Client: What are the two sequences?

Consultant: The target is an 8-oxoguanine DNA glycosylase/AP lyase from Syntrophoarchaeum, possibly one domain of it: MWLTSKKELILEIERLLDSPVRDKVRSRMLEFDLNHRMDTEWWFDELCFCLLTANANAARVLEIWRKMKIEGLFIAGSLGEVRDALKTLGYRFYNKRALYIIEARSHLTTLKHDVTSFEEPQDARDWLCGIKGIGMKEASHFLRNVGYRDLAILDRHILRLMDEHGLINGIRWGHGLSRRRYLDIESSFRGFSQEIGLPPGELDLYLWYIKTGCVVK

The starting design is a 66-residue minibinder: MKYTKEEEKQIIEKAKKLIKKIEENEDDEETVALLDFFIEVLEEGNGTPEAEEAFEQLEKIIKKFS

Predicted complex (target, then binder):
Amino acid sequence: MWLTSKKELILEIERLLDSPVRDKVRSRMLEFDLNHRMDTEWWFDELCFCLLTANANAARVLEIWRKMKIEGLFIAGSLGEVRDALKTLGYRFYNKRALYIIEARSHLTTLKHDVTSFEEPQDARDWLCGIKGIGMKEASHFLRNVGYRDLAILDRHILRLMDEHGLINGIRWGHGLSRRRYLDIESSFRGFSQEIGLPPGELDLYLWYIKTGCVVK
Amino acid sequence: MKYTKEEEKQIIEKAKKLIKKIEENEDDEETVALLDFFIEVLEEGNGTPEAEEAFEQLEKIIKKFS
Repeated sequence: MWLTSKKELILEIERLLDSPVRDKVRSRMLEFDLNHRMDTEWWFDELCFCLLTANANAARVLEIWRKMKIEGLFIAGSLGEVRDALKTLGYRFYNKRALYIIEARSHLTTLKHDVTSFEEPQDARDWLCGIKGIGMKEASHFLRNVGYRDLAILDRHILRLMDEHGLINGIRWGHGLSRRRYLDIESSFRGFSQEIGLPPGELDLYLWYIKTGCVVK
Repeated sequence: MKYTKEEEKQIIEKAKKLIKKIEENEDDEETVALLDFFIEVLEEGNGTPEAEEAFEQLEKIIKKFS
């Protein structure tokens, strides 16, 4: 992929908006709206999905997560059962992430109530970042998947795409984003989303479609 | 292009071997993720500026662990 301008990226997104992809993205956004109405246990399973995507391939994580969710492992599995399932299913950092899942259970019964008690989504995100294994990207991803549309999910692939199209500069690969830098880049992402006329959470789905040919979650 | 197809193949294999060496060390989780990311970028394009940068970043990480 050679360098392309911001204008070329906009034209590609506009092409997708005039295609059947629009209906698929809108359907996924409606799913996120419906997810907002699910109970706290459903929300906890989704939080575990986002926790497992840290430093991992999201498509592989989705397959692993689905199998573990069906078995009730995130809610009711022992540490050993969660760890062994992650290991058997091919998840790399299964010891660390199994422990994080068990520790996150201290929030299980109140998760939905605590998140929805915040008037501003950014405050819910900051609260979520207090959970081990959940950084700004994972928290933003979780919130989008339970119906919050206005947060940017800034993983390495989205950051790369923004850098390649001149939407940001000064990315230091190999270093995590500070909270301040995340918010600065999110402001740029939001400006871009406003220019296109999409909420940030929806724009993210189009960008991933350009990369993968699929409407992801 | 700063590298040949054979050099691309070799650096990807070296990076995968490094991943196997360090993936059980939880302090190296971010390094493993970076290696995965740059392998993917390199595999997606040959001779693009993005692929050349990914090659250079892989060299840097591998050298750090040599």

Client: Where do they meet?

Consultant: The binder's second helix lies across a largely basic surface. At one end are the target's N55, R92, F93, K96 and R97, and at the other its R156, R160, W173 and K211. All structures and binding outcomes here come from computational prediction, and none has been measured.

Client: What does E29→Y + F37→N do to the binder?

Consultant: It is expected to reduce affinity sharply. In the starting design, E29 forms salt bridges with the target's K96 and R97, while F37 rests against its R156, H157, R160 and W173. The mutant has no reliable pose, so I can only infer that losing the charge, the ring or both is costly.

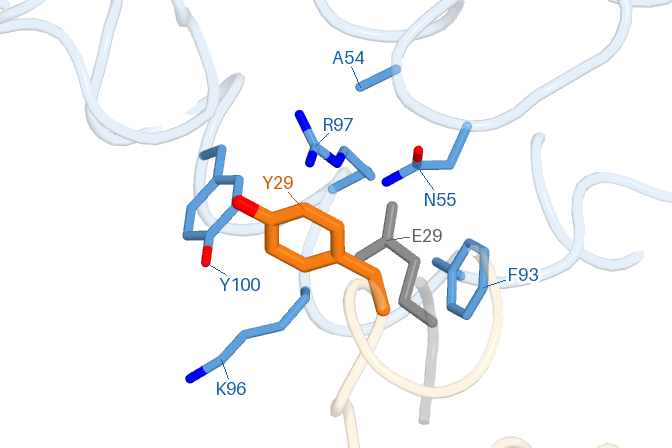
E29→Y near the target's N55, F93, K96 and R97, with the old side chain gray, the new one orange and target residues blue. These views use one predicted model apiece and draw its polar contacts as dashes; a bond that most other predictions lack is treated as absent in the text.

Client: What about I19→V + E40→Q?

Consultant: The score is essentially unchanged. Either residue at 19, in the first helix, only grazes the target's R92. Q40 gives up the salt bridge to the target's K211, as does the binder's E44, while its E53 gains contact with the target's W173. Pairing with that lysine appears dispensable here.

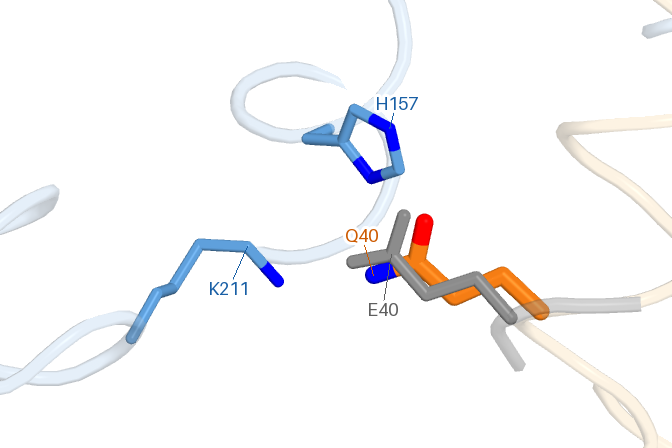
E40→Q beside the target's H157 and K211.

Client: And E26→W + E29→F?

Consultant: That design is far inferior by the score. E26, in the loop before the second helix, lies against the target's N95 and K96, and E29 pairs with its K96 and R97. Two bulky, uncharged rings may suit this polar patch poorly, but no dependable pose emerges to show how.

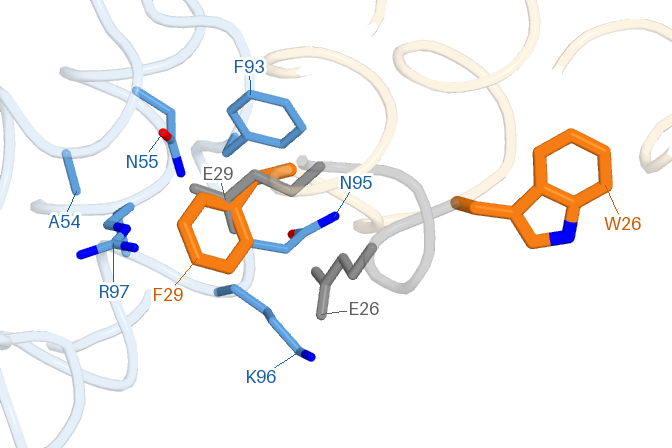
E26→W + E29→F near the target's F93, N95, K96 and R97.

Client: How does A33→G + V41→T fare?

Consultant: It is expected to enhance affinity and becomes the best design so far. Both positions are in the second helix. A33 sat against the target's N55, whereas glycine only brushes N55 and R156. T41 keeps valine's packing on the target's R160, and its hydroxyl allows a hydrogen bond as well. The binder's D27 also gains a salt bridge to the target's K96, and its E53 and Q57 engage W173. Removing a methyl group may let the helix settle differently, though neither mutation can be credited alone.

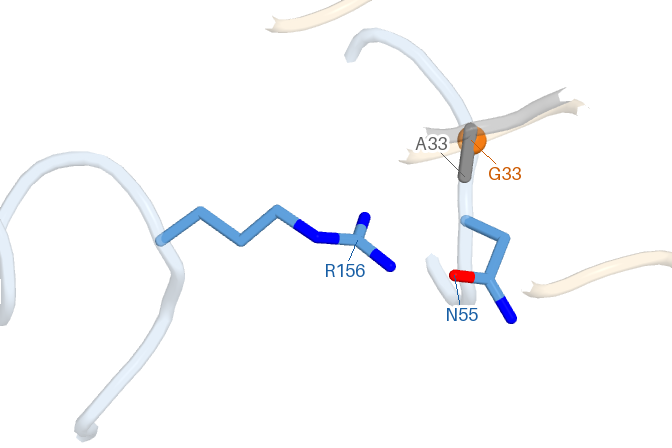
A33→G beside the target's N55 and R156.

Client: With those carried forward, what does E26→P + G33→D give?

Consultant: The pair is computed to be strongly unfavorable. D33 gains a salt bridge to the target's R156, but P26 trades contact with its N95 and K96 for F93. The backbone hydrogen bond to K96 goes, along with the salt bridge from the binder's D27. Proline may distort the loop, or aspartate may crowd the helix.

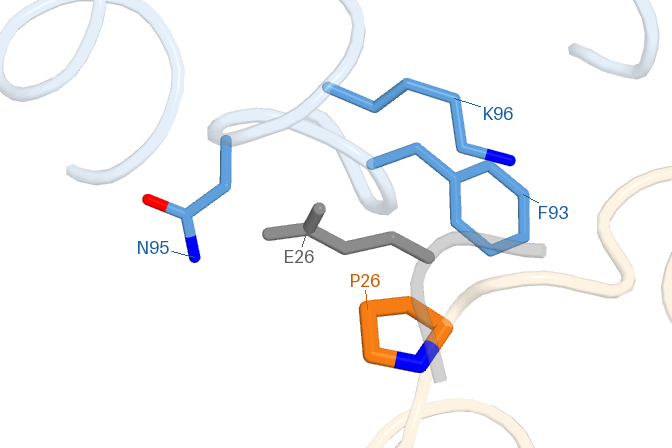
E26→P near the target's F93, N95 and K96.

Client: What happens with E26→Q + E50→L?

Consultant: This is superior by the score and takes over as the best design so far. Q26 hydrogen-bonds to the backbone of the target's R92, Y94 and N95, plausibly because an amide can both donate and accept. In the third helix, E50 sat near a like charge, the target's E164, while L50 packs against its R160 and W173. Either mutation could explain the gain, which comes despite T41 losing its hydrogen bond.

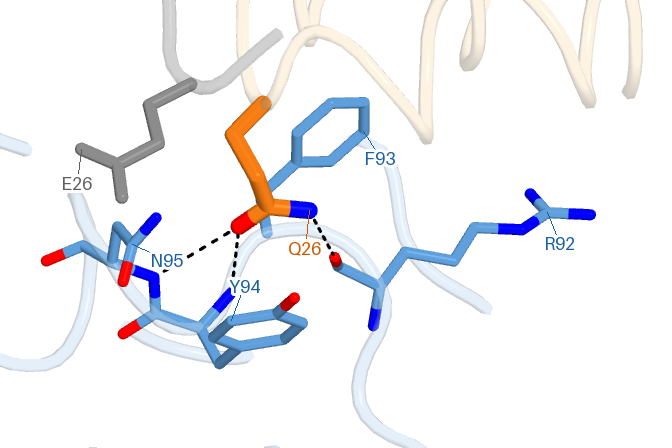
E26→Q with the target's R92, F93, Y94 and N95, the old binder laid onto the new pose.

Client: Building on that design, what about G33→R + D36→Q?

Consultant: Expect a large reduction in predicted affinity. R33 hydrogen-bonds to the target's N55 and the backbone of its A54, but brings a positive charge close to its R97 and R156. Q36 keeps only a hydrogen bond to the target's R92, where aspartate had a salt bridge. Both mutations probably worsen the charge match.

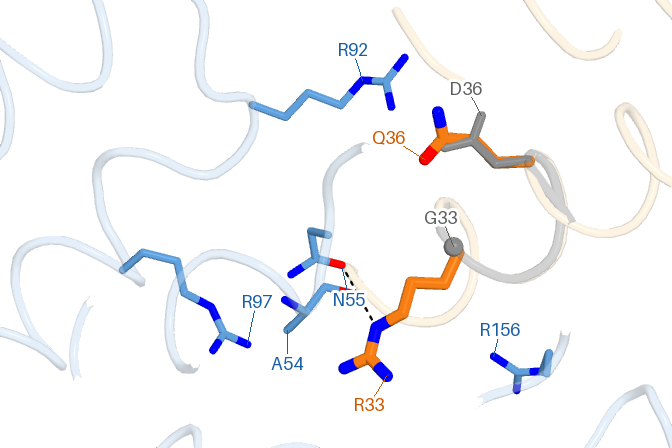
G33→R + D36→Q among the target's A54, N55, R92, R97 and R156.

Client: And D27→E + L34→M?

Consultant: Affinity is expected to stay about the same. The longer acid at loop position 27 still pairs with the target's K96. M34 loses leucine's contact with the target's R156 but stays against G174. Each keeps its chemical character, which may be enough.

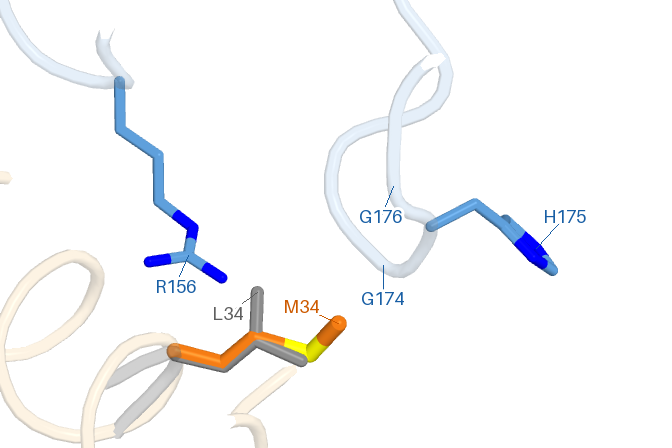
L34→M near the target's R156, G174, H175 and G176.

Client: What does E8→A + N46→L do?

Consultant: It is computed to be neutral. Position 8 is in the first helix and 46 is in the loop after the second. Neither makes lasting contact with the target before or after mutation.

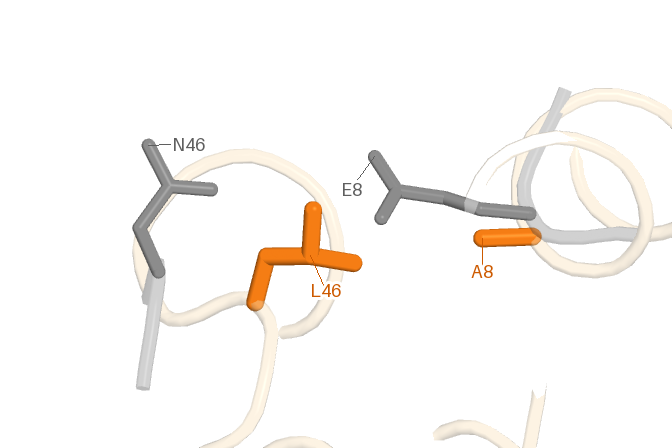
E8→A + N46→L, with no target residue close enough to draw.

Client: How about L34→M + T48→S?

Consultant: By the score, it is level with the best design so far. Methionine again retains the target's G174 and loses R156. In the binder's loop, S48 picks up contact with the target's W2, which threonine did not steadily touch, without evident benefit.

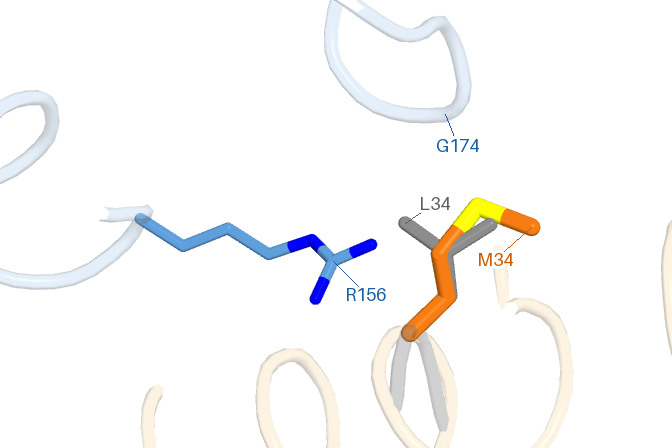
L34→M beside the target's R156 and G174.

Client: And V32→A + N46→L?

Consultant: No real change in affinity is expected. V32, in the second helix, rests on the target's R92 and F93, while alanine reaches only F93. The binder's I22 now also meets F93, perhaps compensating. L46 merely skims the target's W2.

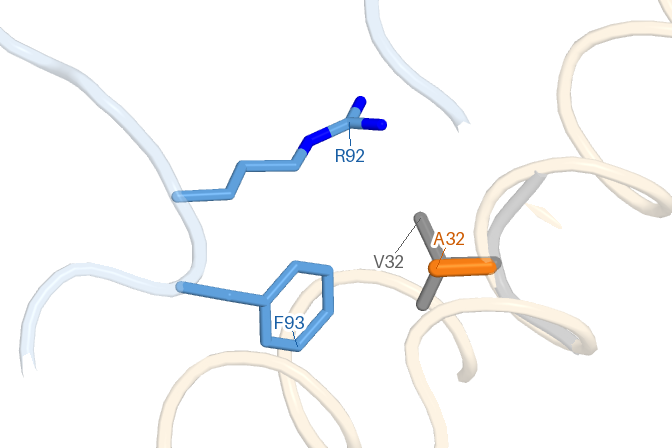
V32→A beside the target's R92 and F93.

Client: What comes of F37→Y + E44→R?

Consultant: It is computed to be unfavorable. Y37 keeps phenylalanine's contacts with the target's R156, R160 and W173. R44, late in the second helix, forfeits glutamate's salt bridges to the target's R160 and K211, and the binder's L50 leaves W173. The charge reversal is the more obvious suspect, but the added hydroxyl may contribute.

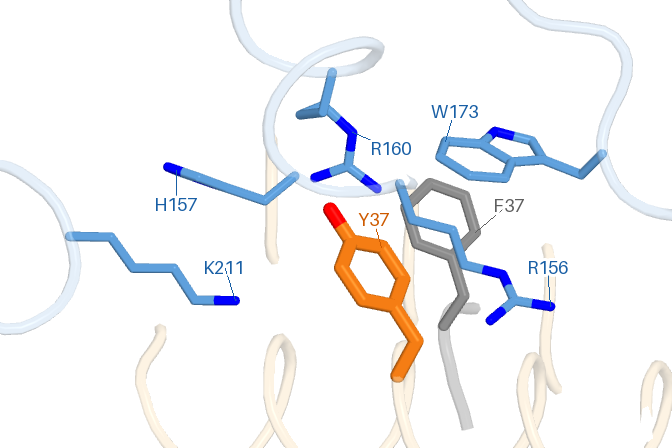
F37→Y among the target's R156, R160, W173 and K211.

Client: What about I19→Y + F37→W?

Consultant: The design is markedly inferior by the score. Y19 gains a hydrogen bond to the target's R92, and W37 retains phenylalanine's three partners. However, the binder's D27 loses its salt bridge to the target's K96, and its E29 no longer packs against R97. The larger rings may shift the binder, though the contacts don't fully explain so large a drop.

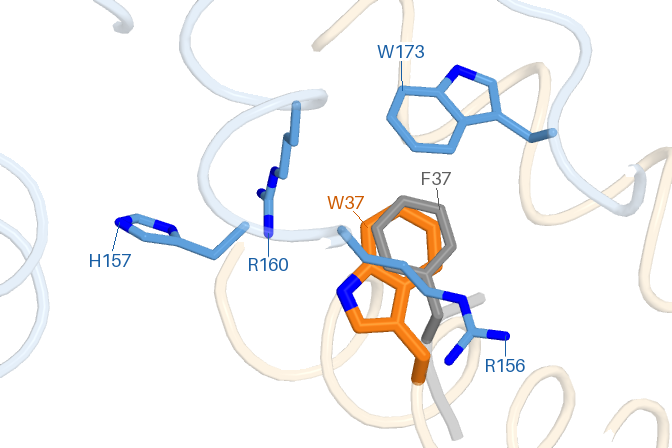
F37→W among the target's R156, H157, R160 and W173.

Client: And E29→D + F37→E?

Consultant: Affinity is expected to fall steeply. D29 remains well connected, pairing with the target's R97 and now K96 too. E37 forms a salt bridge with the target's R156 but abandons R160 and W173. That suggests a charge pair is a poor substitute for a ring spanning this patch.

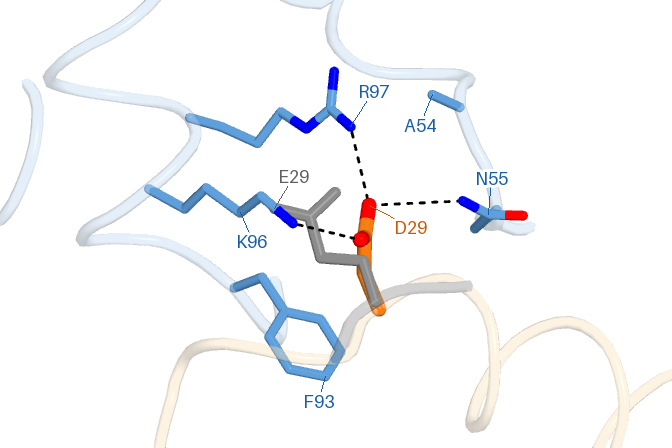
E29→D near the target's N55, F93, K96 and R97.

Client: How does L34→R + E53→Q do?

Consultant: It is computed to be highly unfavorable. R34 hydrogen-bonds to the backbone of the target's G174 but loses leucine's contact with R156. In the third helix, Q53 barely reaches the target's W173, which glutamate lay against. Methionine at 34 also loses R156 without harm, so the likelier causes are the added positive charge or the weaker contact at 53.

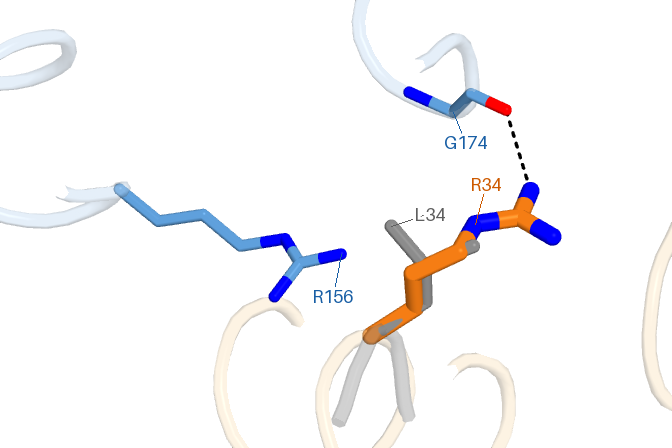
L34→R beside the target's R156 and G174.

Client: What does E30→Y + F37→V give?

Consultant: The score places it far below the best design so far. E30, early in the second helix, hardly touches the target, whereas Y30 spreads over its R156 and G174 through G176, hydrogen-bonding to the H175 backbone. Yet V37 reaches only R156, and the binder's L50 loses the target's W173. I infer that the new contacts cannot make up for the missing ring.

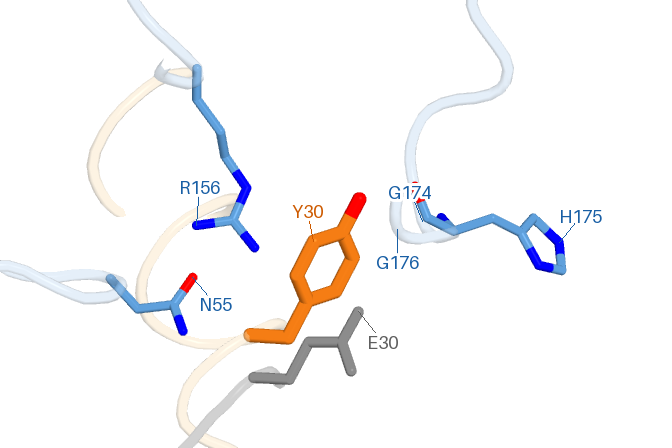
E30→Y near the target's R156, G174, H175 and G176.

Client: And E29→N + E44→K?

Consultant: A large loss of affinity is expected. N29 hydrogen-bonds to the backbone of the target's A54 but gives up the salt bridge to R97. K44 replaces glutamate's pairing with the target's R160 and K211 with a like charge near R160. Removing two acids from this basic surface plausibly accounts for it.

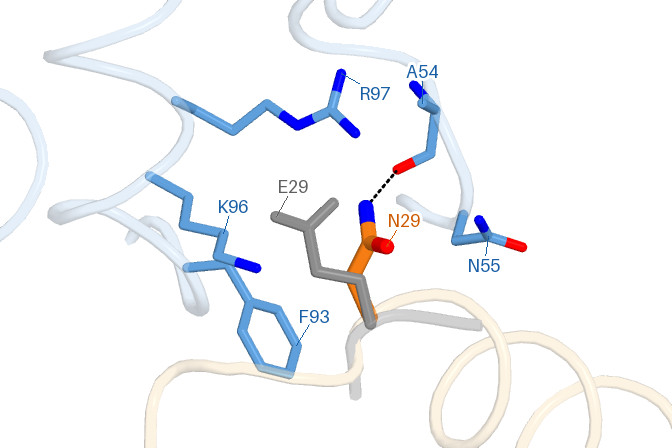
E29→N near the target's A54, N55, F93 and R97.

Client: What about E23→N + F37→W?

Consultant: That pair is computed to be very unfavorable. N23, in the first helix, still touches the target's R92 but has no salt bridge. W37 contacts the target's R156, H157 and R160 while losing W173, as does the binder's L50. Both designs with W37 do badly, hinting that it is too large, though each carries another mutation.

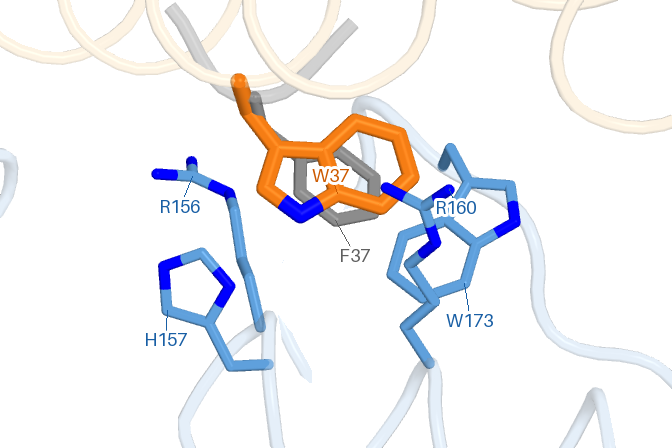
F37→W beside the target's R156, H157, R160 and W173.

Client: Which design is best overall?

Consultant: The one carrying E26→Q + A33→G + V41→T + E50→L, which is far superior to the start by the score and has a confidently predicted interface: MKYTKEEEKQIIEKAKKLIKKIEENQDDEETVGLLDFFIETLEEGNGTPLAEEAFEQLEKIIKKFS

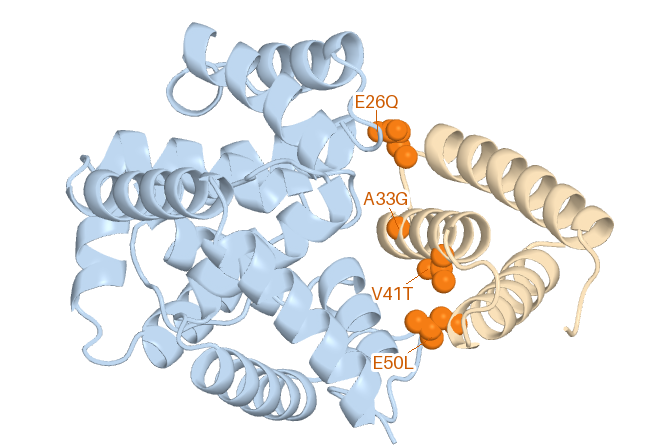
The final complex, with the target pale blue, the binder pale orange and side chains that differ from the start as orange spheres.

Client: So what does this target want from a binder?

Consultant: The predictions favor a hydrophobic cluster around the target's W173 and R160, built from the binder's F37, F38 and L50, with T41 and E53 alongside. Every design replacing F37 does worse, even with another aromatic residue, although none changes it alone.

They also favor acids facing the target's basic residues: the binder's E23 and D36 against R92, aspartate or glutamate at 27 against K96, E29 against R97, and E44 against R160. Glutamine at 26 suits the exposed backbone from the target's R92 to N95, position 33 does best as glycine, and 34 accepts leucine or methionine. Binder positions 8, 32, 40, 46 and 48 tolerate the mutations tried.

The predictions argue against positive charge at binder positions 33, 34 and 44, against tryptophan or proline at 26, and against giving up the ring at 37 or the acid at 29 for contacts elsewhere. Because the mutations come in pairs, each single-position preference remains an inference.